Target, major allergen Equ c 1: MKLLLLCLGLILVCAQQEENSDVAIRNFDISKISGEWYSIFLASDVKEKIEENGSMRVFVDVIRALDNSSLYAEYQTKVNGECTEFPMVFDKTEEDGVYSLNYDGYNVFRISEFENDEHIILYLVNFDKDRPFQLFEFYAREPDVSPEIKEEFVKIVQKRGIVKENIIDLTKIDRCFQLRGNGVAQA

Starting nanobody (VHH): DVQLVESGGGLVQAGGSLRLSCAASGFTFRTSIMYWGRQAPGKGREWVSGIVLGGLYIYYASSVKGRFTISRDNAKNTLYLQMNNLKPEDTALYYCATILLLAPLDAPTGLYWGQGTQVTVSS

Predicted starting complex, target first:
């Protein structure tokens, strides 16, 4: 079965842009990426990666654009009950808005603005040794978002075929907030 | 509409070679993530090889590494799989697939595959 990209059938204007959807989704202006972010949701077609102790169960603290157009980021994670922090570097690819990362396999992702520039979605495809998997990460400038925004995110990832059980609301768990801000360079 | 049409399959003797082609339309091919997969009779689907964007990352399953080569021609919107030193266990329906990283996030799925082309390797 073929997927109708860009809603081409009945919504020709929508196919060129998403400004008329229930929630606007558009390319994120990367010049606005630097500073503090909070992880709101994780969603994946491989649940084990985002469950407790999963490699992708990580919580963003800060992102900075680097001079070479790569992105530096600091994350926290909770392993066996203990919070720790670690840095990552996202390498810019030849495609605007698309980055790559070696972390538990090879990853390629894009960054989209969700509703406004206070919310971003990272759509990531991971290539581990046997098969690819998808991951959605929702980051916000605030530690939480409205129930309405949460509902719209869930609708988006379910349209992508991710079952509700594979969608984790991180605002309901310990995101290691006590580690934020002290071991990471300023935004 | 996303369309993926495979060709180049057939019957070949063990040790022989085949080149599969996948003609793509309905999406921006140059920036796509493309795959070859296969399904042997009575078995599940197996990912064979993948190519990310313009070749930024290329994957091969261990069973085919060194024998198969994936490539793409962006001017022709065509994905290729050169299969050398074929073995009877390579017998399968081969299909290409795409993951549309840049498609709208609210599209129903990001994964599409074609109908496939049969490869049969005789001993």
């Amino acid at each position: 079965m073929k997927l109708l990209l860009l809603c081409l059938g009945l919504i020709l204007v929508c196919a060129q842009q998403e400004e008329n959807s229930d929630v606007a989704i558009r390319n994120f202006d990367i010049s606005k990426i630097s500073g503090e972010w909070y992880s709101i949701f994780l969603a994946s077609d491989v649940k084990e990666k985002i469950e407790e102790n999963g490699s992708m169960r990580v919580f963003v603290d800060v992102i900075r654009a680097l001079d070479n157009s790569s992105l530096y980021a600091e994350y926290q994670t909770k392993v066996n009950g203990e919070c720790t922090e670690f840095p990552m570097v996202f390498d810019k690819t030849e495609e605007d808005g698309v980055y790559s990362l070696n972390y538990d396999g090879y990853n390629v992702f894009r960054i989209s603005e969700f509703e406004n520039d206070e919310h971003i979605i990272l759509y990531l495809v991971n290539f581990d040794k046997d098969r690819p998997f998808q991951l959605f990460e929702f980051y916000a400038r605030e530690p939480d978002v409205s129930p309405e925004i949460k509902e719209e995110f869930v609708k988006i990832v379910q349209k992508r075929g991710i079952v509700k059980e594979n969608i984790i609301d991180l605002t309901k768990i310990d995101r290691c907030f006590q580690l934020r801000g002290n071991g990471v360079a300023q935004a | 509409d996303v369309q993926l049409v495979e060709s180049g399959g057939g019957l070949v003797q063990a040790g022989g070679s085949l080149r599969l082609s996948c003609a793509a339309s309905g999406f921006t091919f140059r920036t796509s993530i493309m795959y070859w997969g296969r399904q042997a009779p009575g078995k599940g689907r197996e990912w064979v090889s993948g190519i990310v964007l313009g070749g930024l990352y290329i994957y091969y399953a261990s069973s085919v590494k060194g024998r198969f080569t994936i490539s793409r021609d962006n001017a022709k919107n065509t994905l290729y799989l050169q299969m050398n030193n074929l073995k009877p266990e390579d017998t399968a329906l081969y299909y290409c697939a795409t993951i549309l990283l840049l498609a709208p996030l609210d599209a129903p799925t990001g994964l599409y595959w074609g109908q496939g082309t049969q490869v049969t390797v005789s001993s």

The site centered on target strands bearing Tyr106, Val108, Tyr123, Val125 and Phe127, a largely hydrophobic surface accompanied by charged Glu95, Arg110 and Arg160. The starting binder gathered CDR1 and CDR2 around target Phe127 and laid CDR3 along target Arg110. Both chains are numbered sequentially, without an antibody numbering scheme. All structures and binding effects here were computed, and none was measured in an experiment.

## Mutant 1: position 106

Isoleucine in place of binder Asp106, in CDR3, was predicted to be damaging. The aspartate had grazed target Ile156 and Lys159, and isoleucine only brushed target Glu19, Ser21, Ile25 and Lys159. The edit may have given up a useful charge near the lysine while burying little in return. The starting sequence remained the working design.

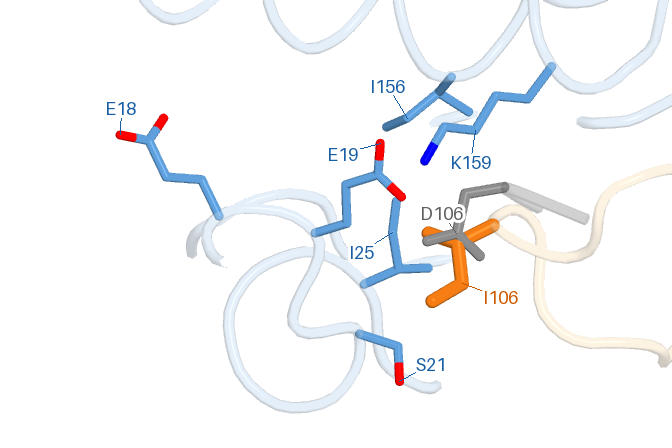
Isoleucine (new, orange) in place of binder Asp106 (old, gray), with target residues in blue, including Glu19, Ser21, Ile25, Ile156 and Lys159. Here and below, any dashes link polar atoms that lie close in one sampled model; the text goes by what most predictions agree on, which may be fewer bonds.

## Mutant 2: position 100

Isoleucine in place of binder Leu100, in CDR3, had a negative predicted effect. Leucine had made only glancing contact with target Tyr123 and Arg160, yet the mutant could not be placed reliably. Those contacts did not explain the loss, and leucine stayed.

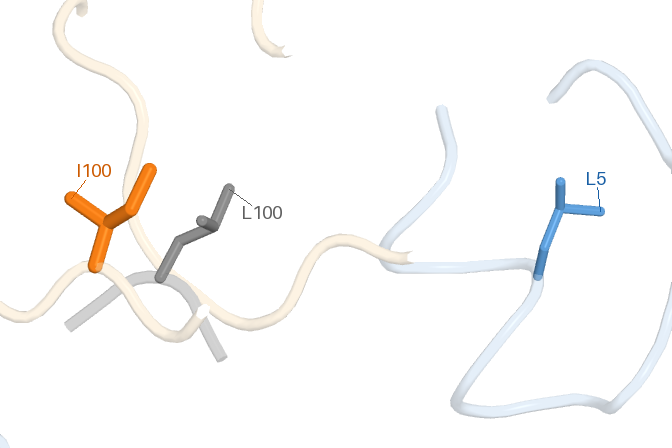
Isoleucine in place of binder Leu100, with target Leu5.

## Mutant 3: position 101

Aspartate in place of binder Leu101, in CDR3, was predicted to be severely damaging and was dropped. Leucine had rested against target Val98, Val108 and Tyr123, with its backbone hydrogen-bonded to target Arg110. The mutant had no dependable pose, plausibly because burying a carboxylate among nonpolar side chains is costly.

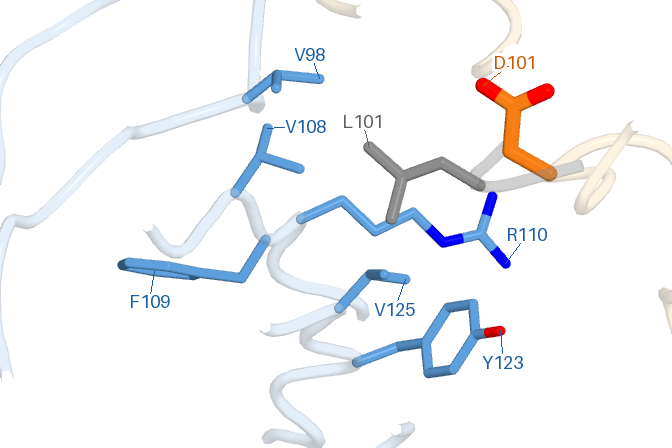
Aspartate in place of binder Leu101, laid onto the earlier pose, with target Val98, Val108, Arg110 and Tyr123.

## Mutant 4: position 102

With tryptophan in place of binder Leu102, in CDR3, the predicted effect was negative. Leucine had lain against target Arg110. The pose shifted, and tryptophan met target Ile25, Ile121, Tyr123, Phe136 and Ile156 while keeping this position's backbone hydrogen bond to Arg110.

Binder Arg30 gained a salt bridge to target Glu94, and binder Pro104 reached target Asn27. However, binder Leu101 and Ala103 lost their backbone bonds to target Arg110, and binder Leu105 left target Ile25. The new packing apparently did not repay this disruption of the loop, and the edit was discarded.

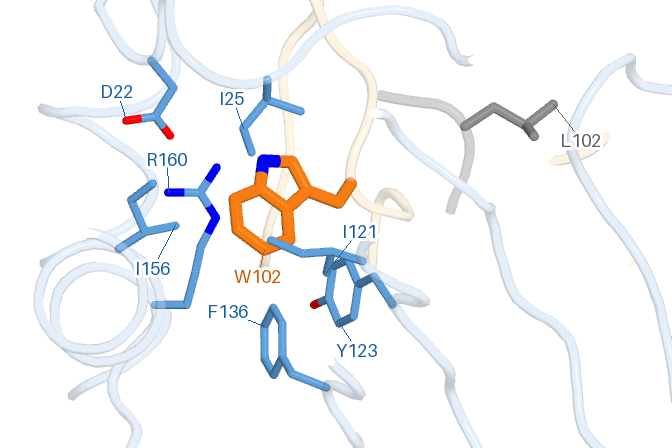
Tryptophan in place of binder Leu102, with the old binder laid onto the new pose beside target Ile25, Ile121, Tyr123, Phe136 and Ile156.

## Mutant 5: position 106

Valine in place of binder Asp106 was predicted to be damaging. Where aspartate had skimmed target Ile156 and Lys159, valine settled against target Glu19, Val23 and Ile25, and binder Leu53 gained contact with target Glu95. As with isoleucine, losing a polar, charged group may have outweighed any added packing. Aspartate was retained.

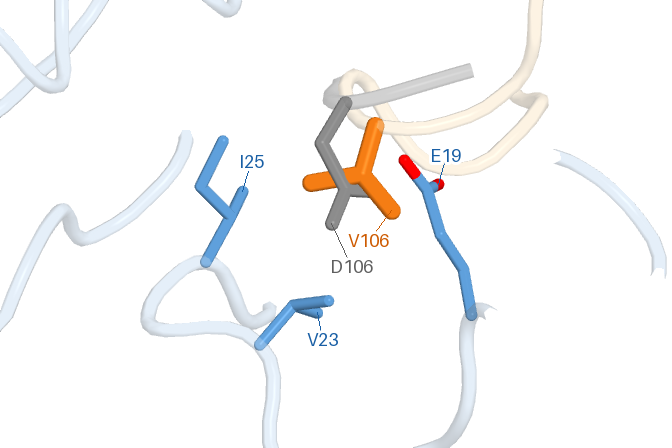
Valine in place of binder Asp106, with the old binder laid onto the new pose beside target Glu19, Val23 and Ile25.

## Mutant 6: position 102

Isoleucine in place of binder Leu102 had a negative predicted effect and was not kept. Leucine's packing and backbone bond with target Arg110 gave way to an uncertain pose. Since the side chains are isomers, shape was the likely cause: branching next to the backbone may not have suited this loop.

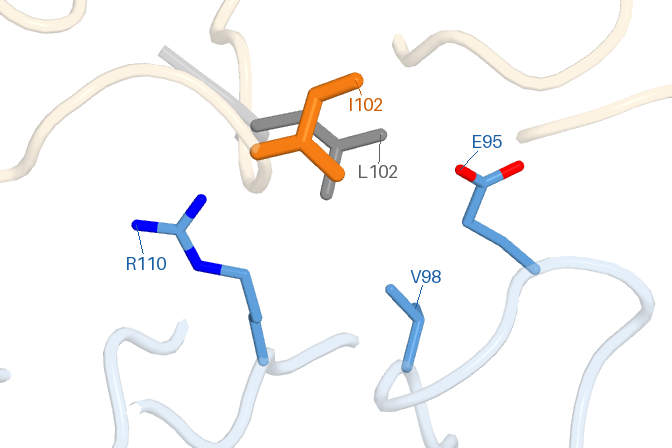
Isoleucine in place of binder Leu102, with target Glu95, Val98 and Arg110.

## Mutant 7: position 102

Tyrosine in place of binder Leu102 was predicted to be strongly damaging. No trustworthy arrangement replaced leucine's fit against target Arg110. Size alone could not account for this, as the larger tryptophan had cost less. The position seemed to prefer leucine's particular shape, and the working design kept it.

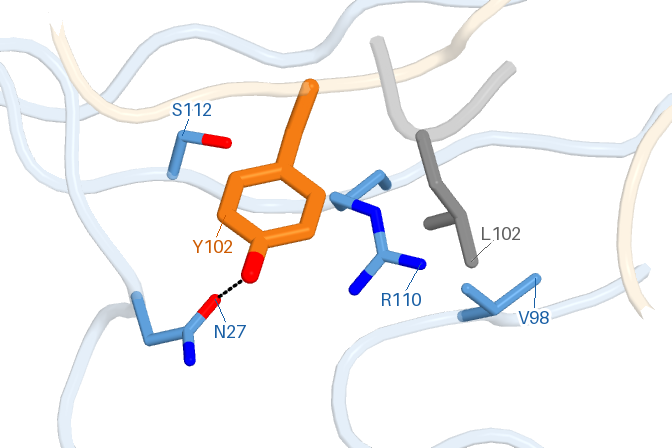
Tyrosine in place of binder Leu102, with target Asn27, Val98, Arg110 and Ser112.

## Mutant 8: position 101

For glutamine in place of binder Leu101, the predicted effect was sharply negative. Leucine had covered target Val98, Val108 and Tyr123, whereas the mutant's placement was unresolved. A neutral amide had now failed like aspartate, suggesting that this patch disfavored polarity even without charge. Leucine remained.

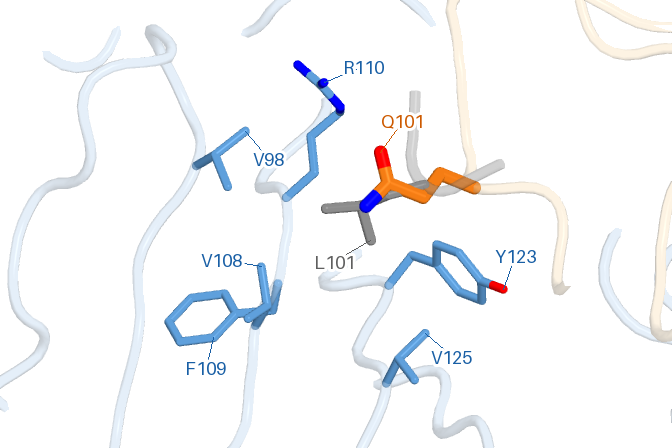
Glutamine in place of binder Leu101, with target Val98, Val108, Arg110 and Tyr123.

## Mutant 9: position 105

Threonine in place of binder Leu105, in CDR3, was predicted to be highly damaging and was set aside. Leucine had nestled among target Ile25, Arg110, Ile121 and Tyr123, with a backbone hydrogen bond to target Arg160. No credible complex emerged with threonine, which was probably too short and polar to fill that space.

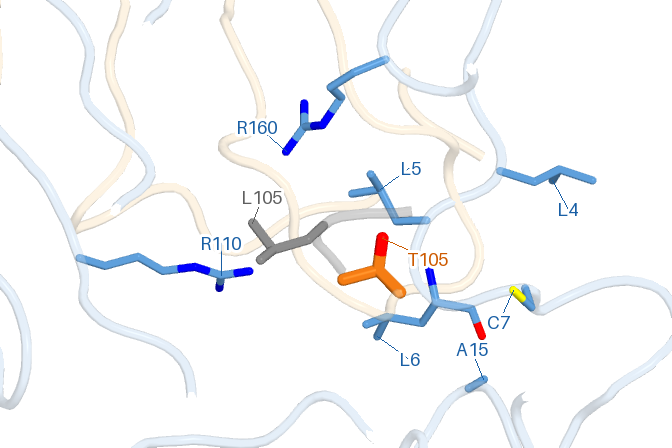
Threonine in place of binder Leu105, laid onto the earlier pose, with target residues including Leu4, Leu5, Arg110 and Arg160.

## Mutant 10: position 35

Methionine in place of binder Tyr35, in CDR1, was predicted to be strongly advantageous. Both side chains lay against target Phe127 and Pro132. Elsewhere, binder Tyr59 traded a hydrogen bond to the backbone of target Lys129 for contact with Phe127. Binder Leu102 reached target Val98, and binder Leu105 lost contact with target Arg110.

Flexible methionine may have let its neighbors settle better than the rigid ring had, though its own contacts did not explain so large a gain. This mutant became the working design.

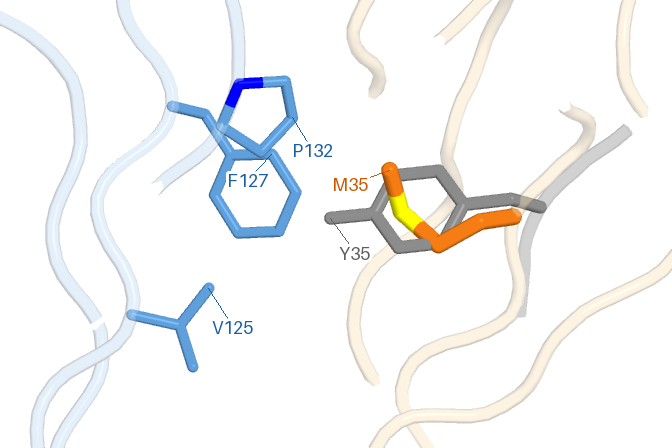
Methionine in place of binder Tyr35, with target Val125, Phe127 and Pro132.

## Mutant 11: position 33

Tyrosine in place of binder Ile33, in CDR1, had a large negative predicted effect. Isoleucine had leaned on target Phe127 in the working design, and the mutant found no reliable pose. A bulky ring may have crowded this part of the interface. Isoleucine stayed.

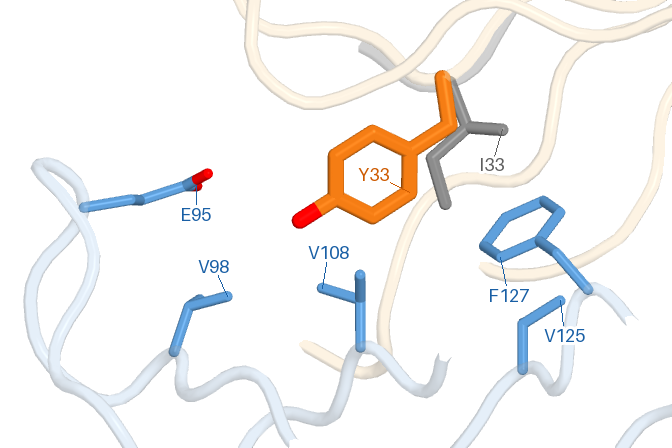
Tyrosine in place of binder Ile33, with target Glu95, Val98, Val108, Val125 and Phe127.

## Mutant 12: position 107

With glutamate in place of binder Ala107, in CDR3, the predicted effect was positive. Alanine had scarcely reached target Arg160, while glutamate hydrogen-bonded to it through its own backbone. No salt bridge appeared, so the side chain may have helped through loop positioning or longer-range attraction to the arginine. The edit joined Met35 in the working design.

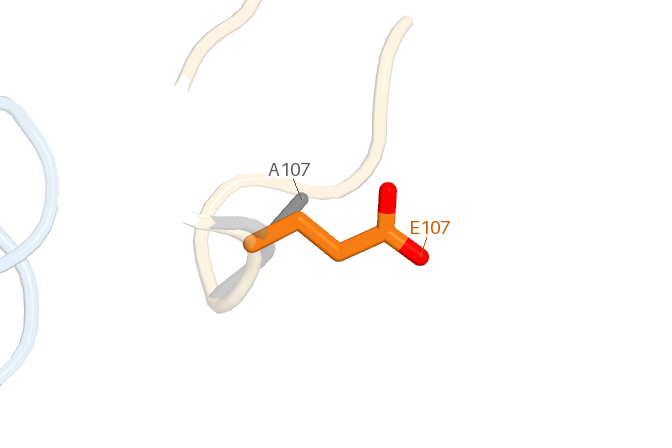
Glutamate in place of binder Ala107, with no target residue close enough to be drawn.

## Mutant 13: position 107

Valine in place of binder Glu107 was predicted to be damaging. The backbone bond to target Arg160 disappeared, leaving faint contact with it and target Lys159. Binder Thr31 still touched target Glu95 but lost its hydrogen bond there, while binder Leu105 regained contact with target Arg110. Like alanine, valine seemed less able to hold the loop against Arg160, and glutamate was kept.

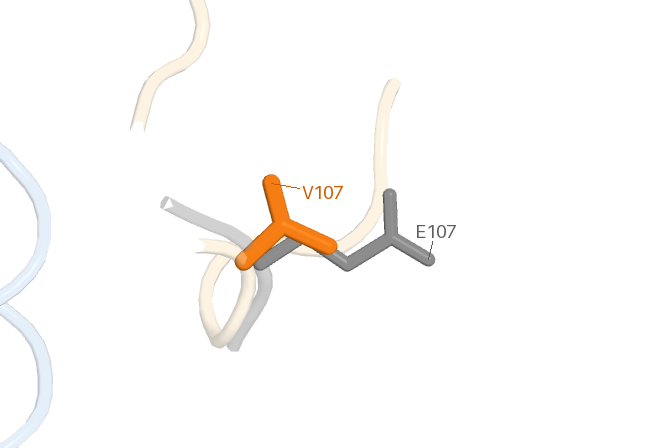
Valine in place of binder Glu107, with no target residue near enough to be shown.

## Mutant 14: position 59

Aspartate in place of binder Tyr59, in CDR2, had a negative predicted effect. Tyrosine had pressed against target Phe127 and Pro132 and hydrogen-bonded to the backbone of target Asp130. Aspartate, presumably too short and polar for that role, merely grazed target Lys129.

Binder Arg30, Thr31 and Leu53 also lost interactions with target Glu94, Glu95 and Val108, respectively. New packing of binder Ile33 against target Val125 and a backbone bond from binder Leu102 to target Arg110 did not compensate. Tyrosine was retained.

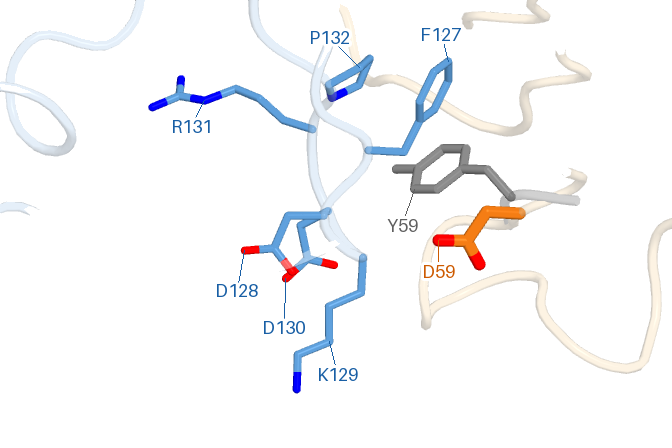
Aspartate in place of binder Tyr59, with target Phe127, Lys129, Asp130 and Pro132.

## Mutant 15: position 110

Serine in place of binder Gly110, in CDR3, was predicted to be advantageous and was carried forward. Glycine had only brushed target Arg160. Serine hydrogen-bonded to it and sat against target Tyr123, suggesting that there was room for a small polar side chain to tie the loop down.

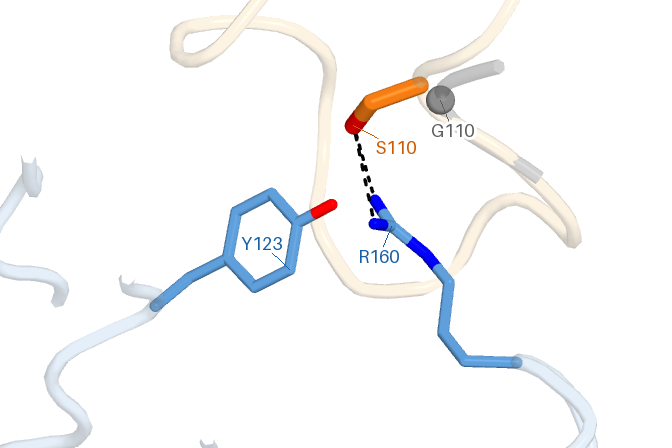
Serine in place of binder Gly110, with target Tyr123 and Arg160.

## Final design

Mutant 15 was the best overall, combining methionine in place of Tyr35, glutamate in place of Ala107 and serine in place of Gly110. Their joint predicted effect over the start was strongly positive, and the interface was modelled with confidence.

Final nanobody: DVQLVESGGGLVQAGGSLRLSCAASGFTFRTSIMMWGRQAPGKGREWVSGIVLGGLYIYYASSVKGRFTISRDNAKNTLYLQMNNLKPEDTALYYCATILLLAPLDEPTSLYWGQGTQVTVSS

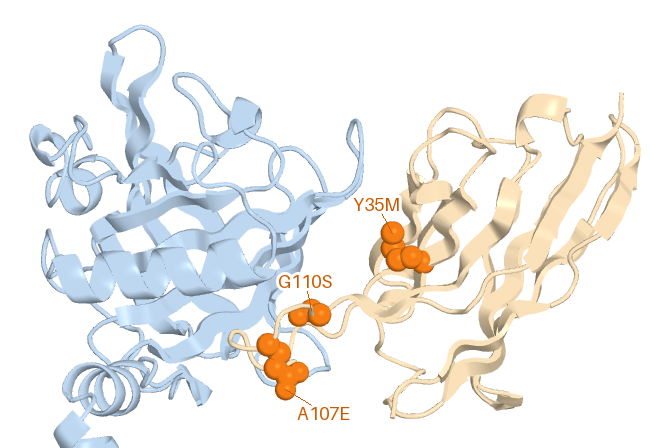
The whole final complex, with the target pale blue, the binder pale orange and side chains that differ from the start as orange spheres.

## What this target wants from a binder

The predictions favored closely fitted hydrophobic side chains over the target's strands. In CDR3, binder Leu101 covered target Val108 and Tyr123, binder Leu102 met target Val98 and Arg110, and binder Leu105 lay among target Ile25, Ile121 and Tyr123. Around target Phe127, they favored flexible methionine at binder position 35, alongside the untested Val52 and Tyr57, with binder Tyr59 against target Pro132.

Polar contacts completed the modelled interface. The backbones of binder Leu101 and Ala103 bonded to target Arg110, while binder Arg30 and Thr31 engaged target Glu94 and Glu95. Near target Lys159 and Arg160, the predictions favored acidic residues at binder positions 106 and 107, both bonding through their backbones, and a small hydroxyl side chain at 110.

They disfavored polar replacements at binder positions 101 and 105, aromatic rings at 33 and 102, isoleucine at 100 and 102, branched hydrophobic residues at 106 and 107, and aspartate at 59. Added packing brought no predicted benefit when it came at the cost of an acidic side chain or the CDR3 backbone's hydrogen bonds.